# Reading the interface between a nanobody and a putative quinol monooxygenase

An aspartate on a helix, set between a tyrosine and a valine, is the most distinctive residue of this site. It belongs to a putative quinol monooxygenase from Maridesulfovibrio sp., and the sequence shown may be just one domain of that protein.

Target: MTARIKAKSGCVDELRARLEKSVGGCAGQEGLLIYYLHQDKDDPALFMVYGHFSSEASYRMHMDSELLRKTYDDIVGLVESLPEVKFWTMLEKTGV

Starting nanobody: EVQLVESGGGLVQAGGSLRLSCVASGITISNGYLAWYRQPPGNERDWVATISRTKTVYADSVKGRFTVSRDNAKNTLYLQMNSLEPEDTATYYCWDLQYVIWGQGTLVTVSS

Backbone model:
């Protein structure tokens, strides 16, 4: 799963802080294997979350969690539109 | 199955009002993160409004004219559209973040 999130003008620092807190708060969630927050190297207002879940059910539990519901409620006024979410099939990986 | 079904579109005169419905099945929309989008003829989908657990936000082009609400008992999301303009002519879609699904859309035509 990838989620692309674009901050409104003047909201980058607050959005970043909210996203960092949200990602840090997901530590230890069952079925959440990878959950990394990224900022675009050229556009500081653009963020990307890379998420790897053990199952579709684990993704839905994560999205239905109180932490995520609060996160989306806190950021909805800071972003230009809803996060762009895309699902992927992993074909191959190397490394850890 | 998980579905979103929009309805309530039609032909309306400029300055008129229309209320769209998005009925959800297979999911519960209470406390959900849902949005309305629209696709004008020959154009890409544009964001209209988002509803989260406690907040609603709107695109500048519809602010003050459109209102999003939800009825948890009916599992239905609404878009109340007032002071309609010809530029509001589009197919309107609802969208759910949890399941990343779209409805089929409902056509709104605003005549001058």
């Amino acid at each position: 799963m990838t989620a692309r999130i674009k901050a409104k003008s003047g909201c980058v620092d607050e959005l970043r802080a909210r996203l960092e807190k949200s990602v840090g708060g997901c530590a230890g969630q069952e079925g959440l294997l990878i959950y990394y927050l990224h900022q675009d190297k050229d556009d500081p207002a653009l963020f990307m979350v890379y998420g790897h879940f053990s199952s579709e059910a684990s993704y839905r539990m994560h999205m239905d969690s109180e932490l995520l519901r609060k996160t989306y409620d806190d950021i909805v006024g800071l972003v230009e539109s809803l996060p762009e979410v895309k699902f992927w099939t992993m074909l191959e990986k190397t490394g850890v | 199955e998980v579905q979103l079904v929009e309805s309530g579109g039609g032909l309306v005169q400029a300055g008129g009002s229309l209320r769209l419905s998005c009925v959800a099945s297979g999911i519960t929309i209470s406390n959900g993160y849902l949005a309305w989008y629209r696709q004008p003829p020959g154009n890409e989908r544009d964001w209209v409004a988002t509803i989260s657990r406690t907040k609603t936000v709107y695109a500048d082009s519809v602010k003050g004219r459109f209102t999003v609400s939800r009825d948890n008992a009916k599992n239905t999301l609404y878009l109340q559209m007032n002071s309609l303009e010809p530029e509001d002519t589009a197919t309107y879609y609802c969208w759910d973040l949890q399941y990343v699904i779209w409805g089929q859309g409902t056509l709104v035509t605003v005549s001058s």

Numbering runs sequentially along each chain and follows no antibody scheme. All structures and binding changes here are computed, and none is measured.

The nanobody's CDR2 gathers around that aspartate, target D73. CDR1 meets target R69, Y72 and L82, while CDR3 reaches from R60 and M63 on a helix to V85 and F87. Each variant is built on the incumbent, the best design so far, and compared with it.

## V100R

Binder V100, in CDR3, packs against target V85 and F87. The predicted verdict on arginine here is destabilizing for binding. No reliable pose emerges, so the loss of a compact hydrophobic contact is only a possible explanation. The starting design stays.

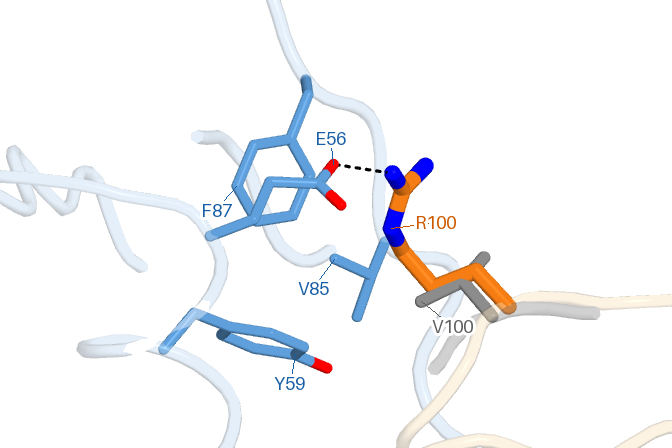
V100R near target E56, Y59, V85 and F87, with the old side chain gray, the new one orange and target residues blue. Here and below, any dashes link polar atoms that lie close in one sampled model; a bond that most other predictions lack is treated as absent in the text.

## L97W

Binder L97, also in CDR3, rests on target M63 and Y72. L97W may make the binder less potent than the incumbent, and it is dropped. The model cannot place this variant with confidence. Perhaps the rigid indole is too large for the space that leucine occupies.

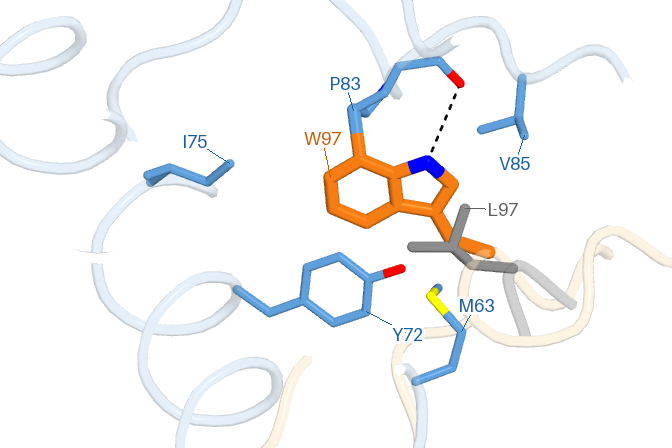
L97W with target M63, Y72, I75, P83 and V85.

## K55F/Q98F

In CDR2, binder K55 hydrogen-bonds to the backbone of target D73 and lies against D73 and V76. In CDR3, Q98 only grazes target Y59, R60, M63 and D64. Binding of the double variant is predicted to be weaker than the incumbent's, and neither substitution is kept. Its pose is uncertain. Phenylalanine removes hydrogen-bonding capacity from both side chains, but either change could be responsible.

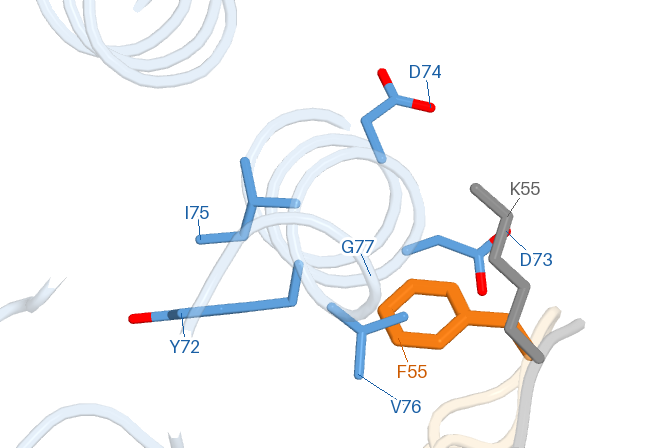
K55F, with the variant laid onto the earlier design's pose, beside target Y72, D73, D74, I75, V76 and G77.

## Y33W/L97V

Binder Y33, in CDR1, packs against target Y72, and L97 against M63 and Y72. Enlarging the first while shrinking the second is computed to be neutral for binding, so the incumbent stands.

W33 spreads over target Y72, I75, V76, V79, L82 and P83, while V97 touches only L82. Binder S30 and Q98 gain backbone hydrogen bonds to target R69 and Y59, and Y37 reaches L82. However, binder W47 leaves target S81 and T50 leaves L82. The gains and losses may simply cancel.

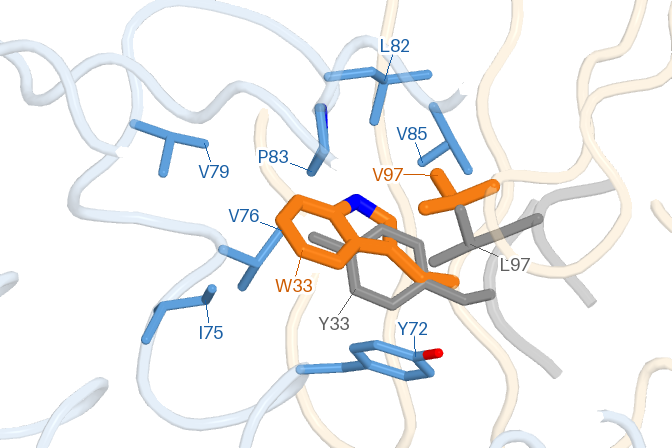
Y33W/L97V among target Y72, I75, V76, V79, L82, P83 and V85.

## Y33V

Here the tyrosine lying on target Y72 gives way to a small branched residue. Y33V is expected to make the binder more potent, and it becomes the incumbent.

V33 keeps the Y72 contact and adds L82. Binder Y37 now packs on target S81 and hydrogen-bonds to the backbone of L82, although binder R53 comes close to the like charge of target R69. The smaller side chain may let this face of the nanobody settle more snugly.

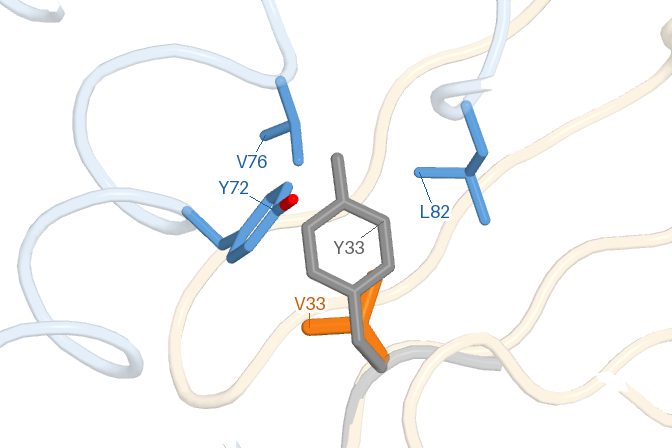
Y33V beside target Y72, V76 and L82.

## T50N/L97F

Binder T50, in CDR2, contacts target V76 and L82, while L97 now touches M63, Y72 and P83. This variant's predicted binding is far weaker than the incumbent's, and it is discarded. No dependable pose is found. An amide facing hydrophobic residues could be costly, as could a ring at 97, and the pair does not separate these effects.

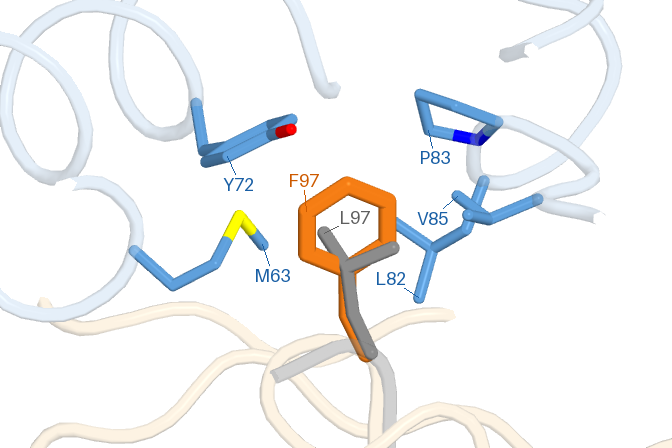
L97F with target M63, Y72, L82, P83 and V85.

## N31G/S52A

Binder N31, in CDR1, now just brushes target R69. S52, in CDR2, packs against target D73 and hydrogen-bonds to it. The computed effect of the pair on binding is neutral, and the incumbent remains.

G31 still brushes R69, and A52 touches D73 without the hydrogen bond. Binder Y37 loses its packing on target S81, while R53 moves away from R69. The serine hydroxyl therefore seems dispensable, at least in this combination.

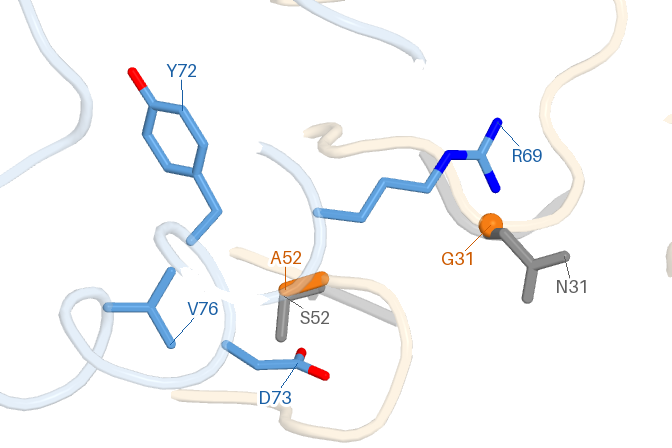
N31G/S52A near target R69, Y72, D73 and V76.

## V57G

Binder V57, in CDR2, leans on target V76. V57G is predicted to leave the binder about equally potent and is not adopted.

Glycine hardly reaches V76. Binder Y37 loses its contacts with target S81 and L82, and K55 its bond to the D73 backbone. In possible compensation, binder W47 meets target E80 and the Y58 backbone bonds to target K8.

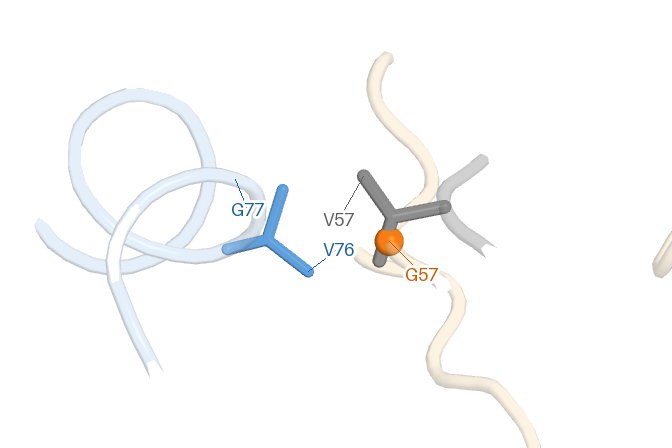
V57G beside target V76 and G77.

## A35F

Binder A35, in CDR1, sits against target L82. With phenylalanine there, modelled binding is weaker than the incumbent's, so alanine stays.

F35 still contacts L82, and binder Y37 shifts its packing from target S81 to L82. Binder V33 and T50, however, both lose L82. The ring appears to displace neighbors that were already covering this leucine.

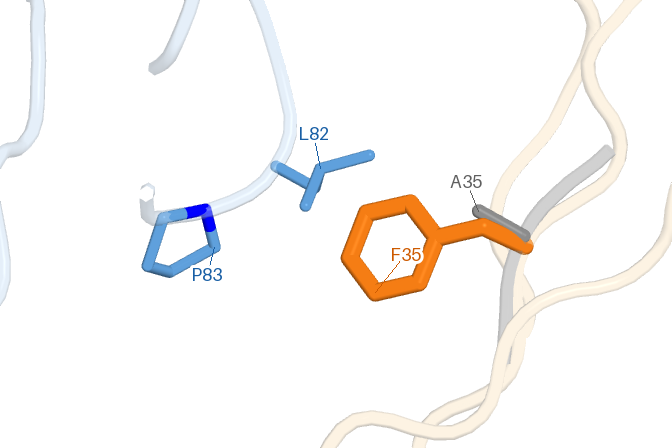
A35F with target L82 and P83.

## S52R

Binder S52 lies against target D73 and hydrogen-bonds to it. The predicted verdict on S52R is strongly destabilizing for binding, and serine stays. The complex has no trustworthy pose. Arginine could in principle pair with aspartate, but there is probably too little room for it here.

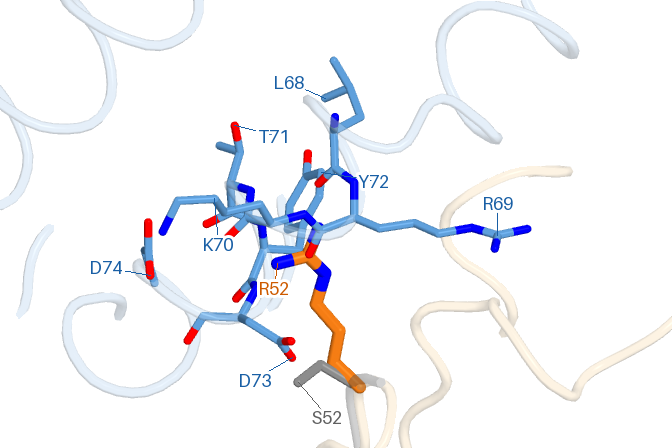
S52R, with the variant laid onto the earlier design's pose, near target L68, R69, K70, T71, Y72, D73 and D74.

## S52N

Asparagine now replaces the same serine next to target D73. S52N is expected to make the binder far less potent and is rejected. Again the placement is uncertain. An amide can donate a hydrogen bond, but even this modest increase in length may be too much.

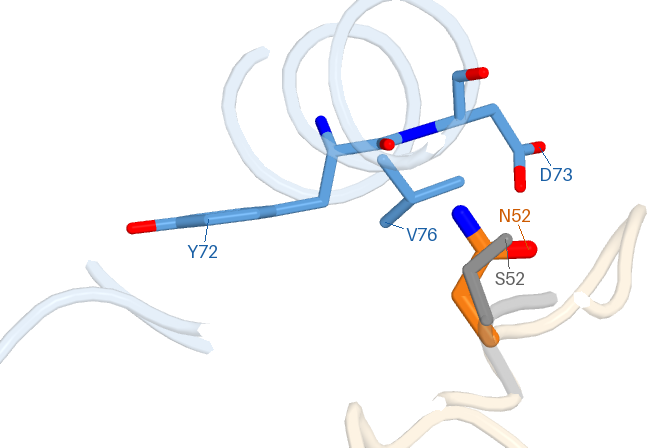
S52N, with the variant laid onto the earlier design's pose, beside target Y72, D73 and V76.

## S52G

Glycine removes the side chain with which binder S52 touches target D73. Predicted binding is far weaker than the incumbent's, which is retained, and no convincing pose results. Since alanine is tolerated alongside N31G, the missing hydroxyl is an unlikely full explanation. Position 52 may need a beta carbon to fill the space or steady the loop.

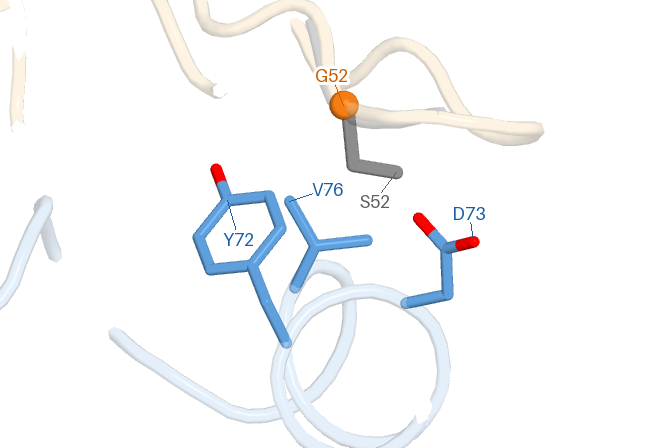
S52G with target Y72, D73 and V76.

## Q98Y

In the incumbent, binder Q98 packs against target M63. Tyrosine is computed to be destabilizing for binding and is not kept.

Y98 retains M63 and adds a backbone hydrogen bond to target R60, but in CDR2, binder R53 loses a salt bridge to target D73. That distant loss may outweigh the local gain.

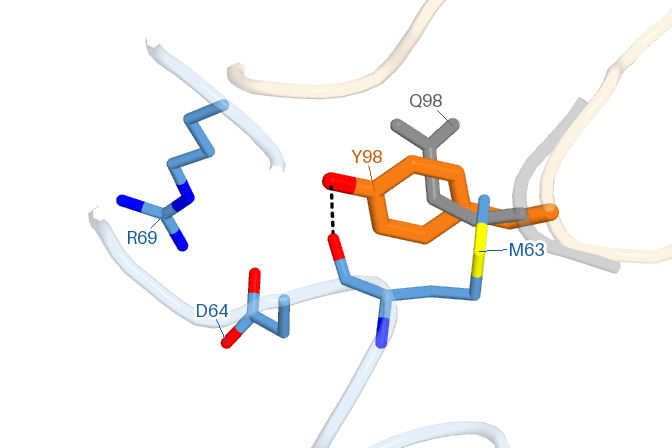
Q98Y near target M63, D64 and R69.

## V33I/Q98S

Binder V33 contacts target Y72 and L82, and Q98 contacts M63. V33I/Q98S should leave predicted potency about equal, so the incumbent holds.

I33 keeps both of valine's partners. S98 trades the M63 packing for backbone and side-chain hydrogen bonds to target R60, and binder R53 draws away from target R69. This looks like an even exchange.

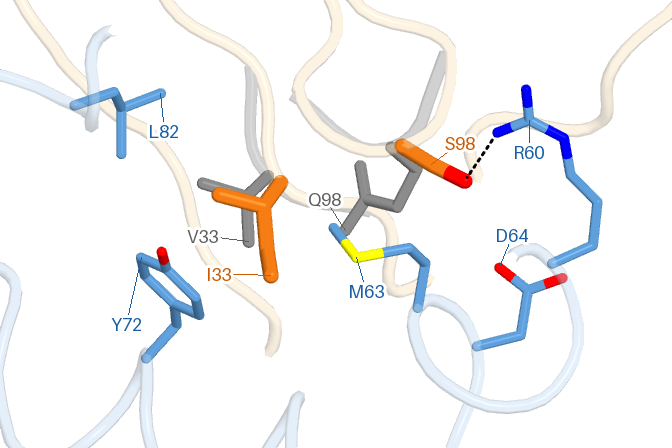
V33I/Q98S with target R60, M63, D64, Y72 and L82.

## V100R with valine at 33

Binder V100 still packs against target V85 and F87. On this background, the arginine variant is predicted to bind more strongly than the incumbent and replaces it, carrying Y33V forward.

R100 packs against target Y59 and F87. Binder L97 gains target L82 and V85, and W47 gains E80, while V33 and A35 release L82 and Y37 releases S81. Arginine's long aliphatic stem can lie against aromatic rings, which may help. The contacts do not explain why it fares worse with tyrosine at 33, but the contrast suggests that its value depends on the background.

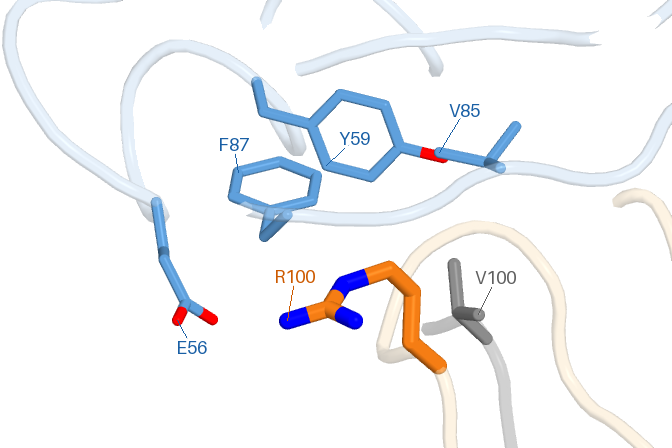
V100R near target E56, Y59, V85 and F87.

## V57G with arginine at 100

Binder V57 still rests on target V76. The computed verdict on glycine is again neutral for binding, and the incumbent is unchanged.

G57 makes little contact with V76. Binder T50 gains target L82, while K55 loses its bond to the D73 backbone. Valine's packing seems to contribute little on either background.

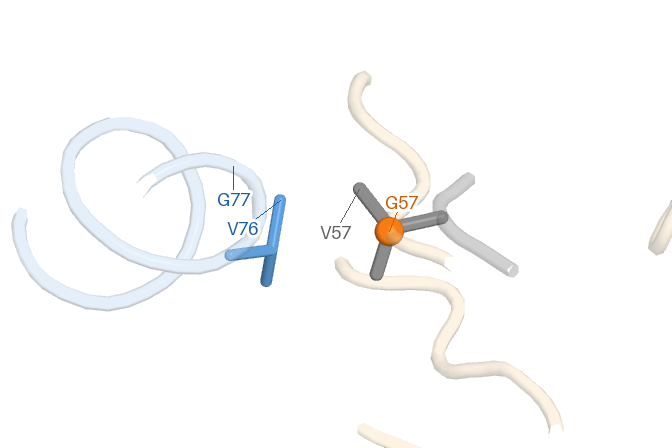
V57G beside target V76 and G77.

## S52T/V57S

Binder S52 now packs on target Y72 and D73 and bonds to D73, while V57 touches V76. Together, the substitutions are expected to make the binder more potent, and both enter the incumbent.

T52 preserves serine's contacts and also reaches target V76. S57 stays against V76 and hydrogen-bonds to its backbone. Binder T50 gains V76 as well, though K55 loses its bond to the D73 backbone. Threonine may add packing while remaining short, and serine supplies a hydroxyl that valine lacks. Neither can be credited alone.

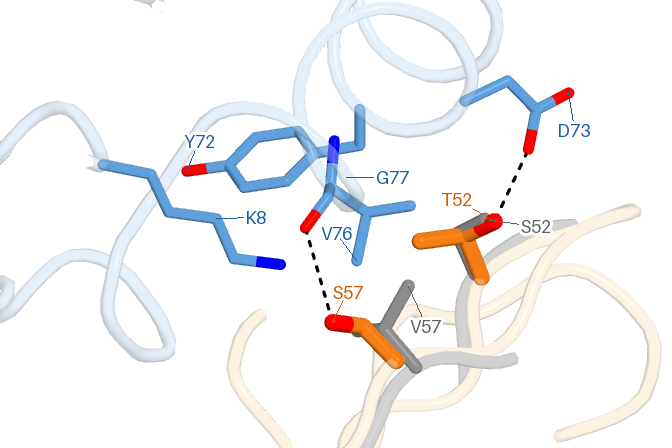
S52T/V57S with target K8, Y72, D73, V76 and G77.

## L97I

Binder L97 packs against target M63, Y72, L82 and V85, and its backbone bonds to Y59. Predicted binding of the isoleucine variant is on par with the incumbent's, so leucine stays. I97 keeps all of these contacts except M63, suggesting that a similar aliphatic shape is enough.

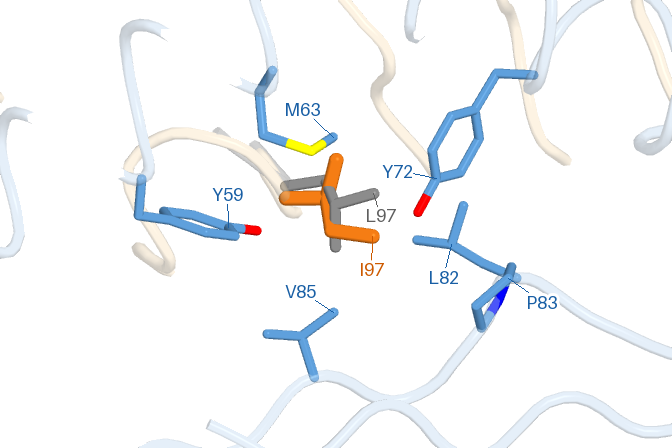
L97I among target Y59, M63, Y72, L82, P83 and V85.

## What the target asks of a binder

The best design overall is Y33V/S52T/V57S/V100R. It is predicted to bind far better than the starting nanobody, and its interface is modelled with confidence.

Final nanobody: EVQLVESGGGLVQAGGSLRLSCVASGITISNGVLAWYRQPPGNERDWVATITRTKTSYADSVKGRFTVSRDNAKNTLYLQMNSLEPEDTATYYCWDLQYRIWGQGTLVTVSS

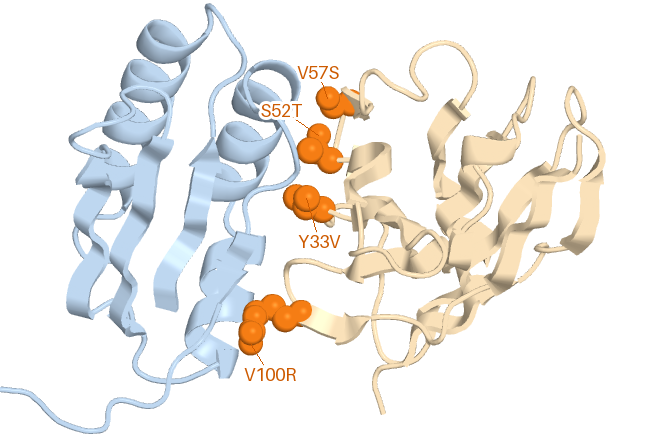
The whole final complex, with the target pale blue, the binder pale orange and the side chains that differ from the start as orange spheres.

The predictions favor a close polar fit around target D73. Binder T52 and T54 hydrogen-bond to it, and R53 forms salt bridges with both D73 and E66, although R53 and T54 are never varied here. Position 52 is best filled by a short side chain, with threonine favored in combination with serine at 57, which bonds to the backbone of target V76.

Across target Y72, V76, L82 and V85, the predictions favor moderate size: valine at binder 33, alanine at 35, and leucine or isoleucine at 97. Farther along CDR3, glutamine at 98 hydrogen-bonds to target R60 and D64. Arginine at 100 suits target Y59 and F87, but is favored only once Y33V is present.

The substitutions to avoid, by the same predictions, are arginine, asparagine or glycine at 52, phenylalanine at 35, tryptophan at 97 and tyrosine at 98, along with the pairs K55F/Q98F and T50N/L97F. No variant that adds an aromatic ring improves predicted binding.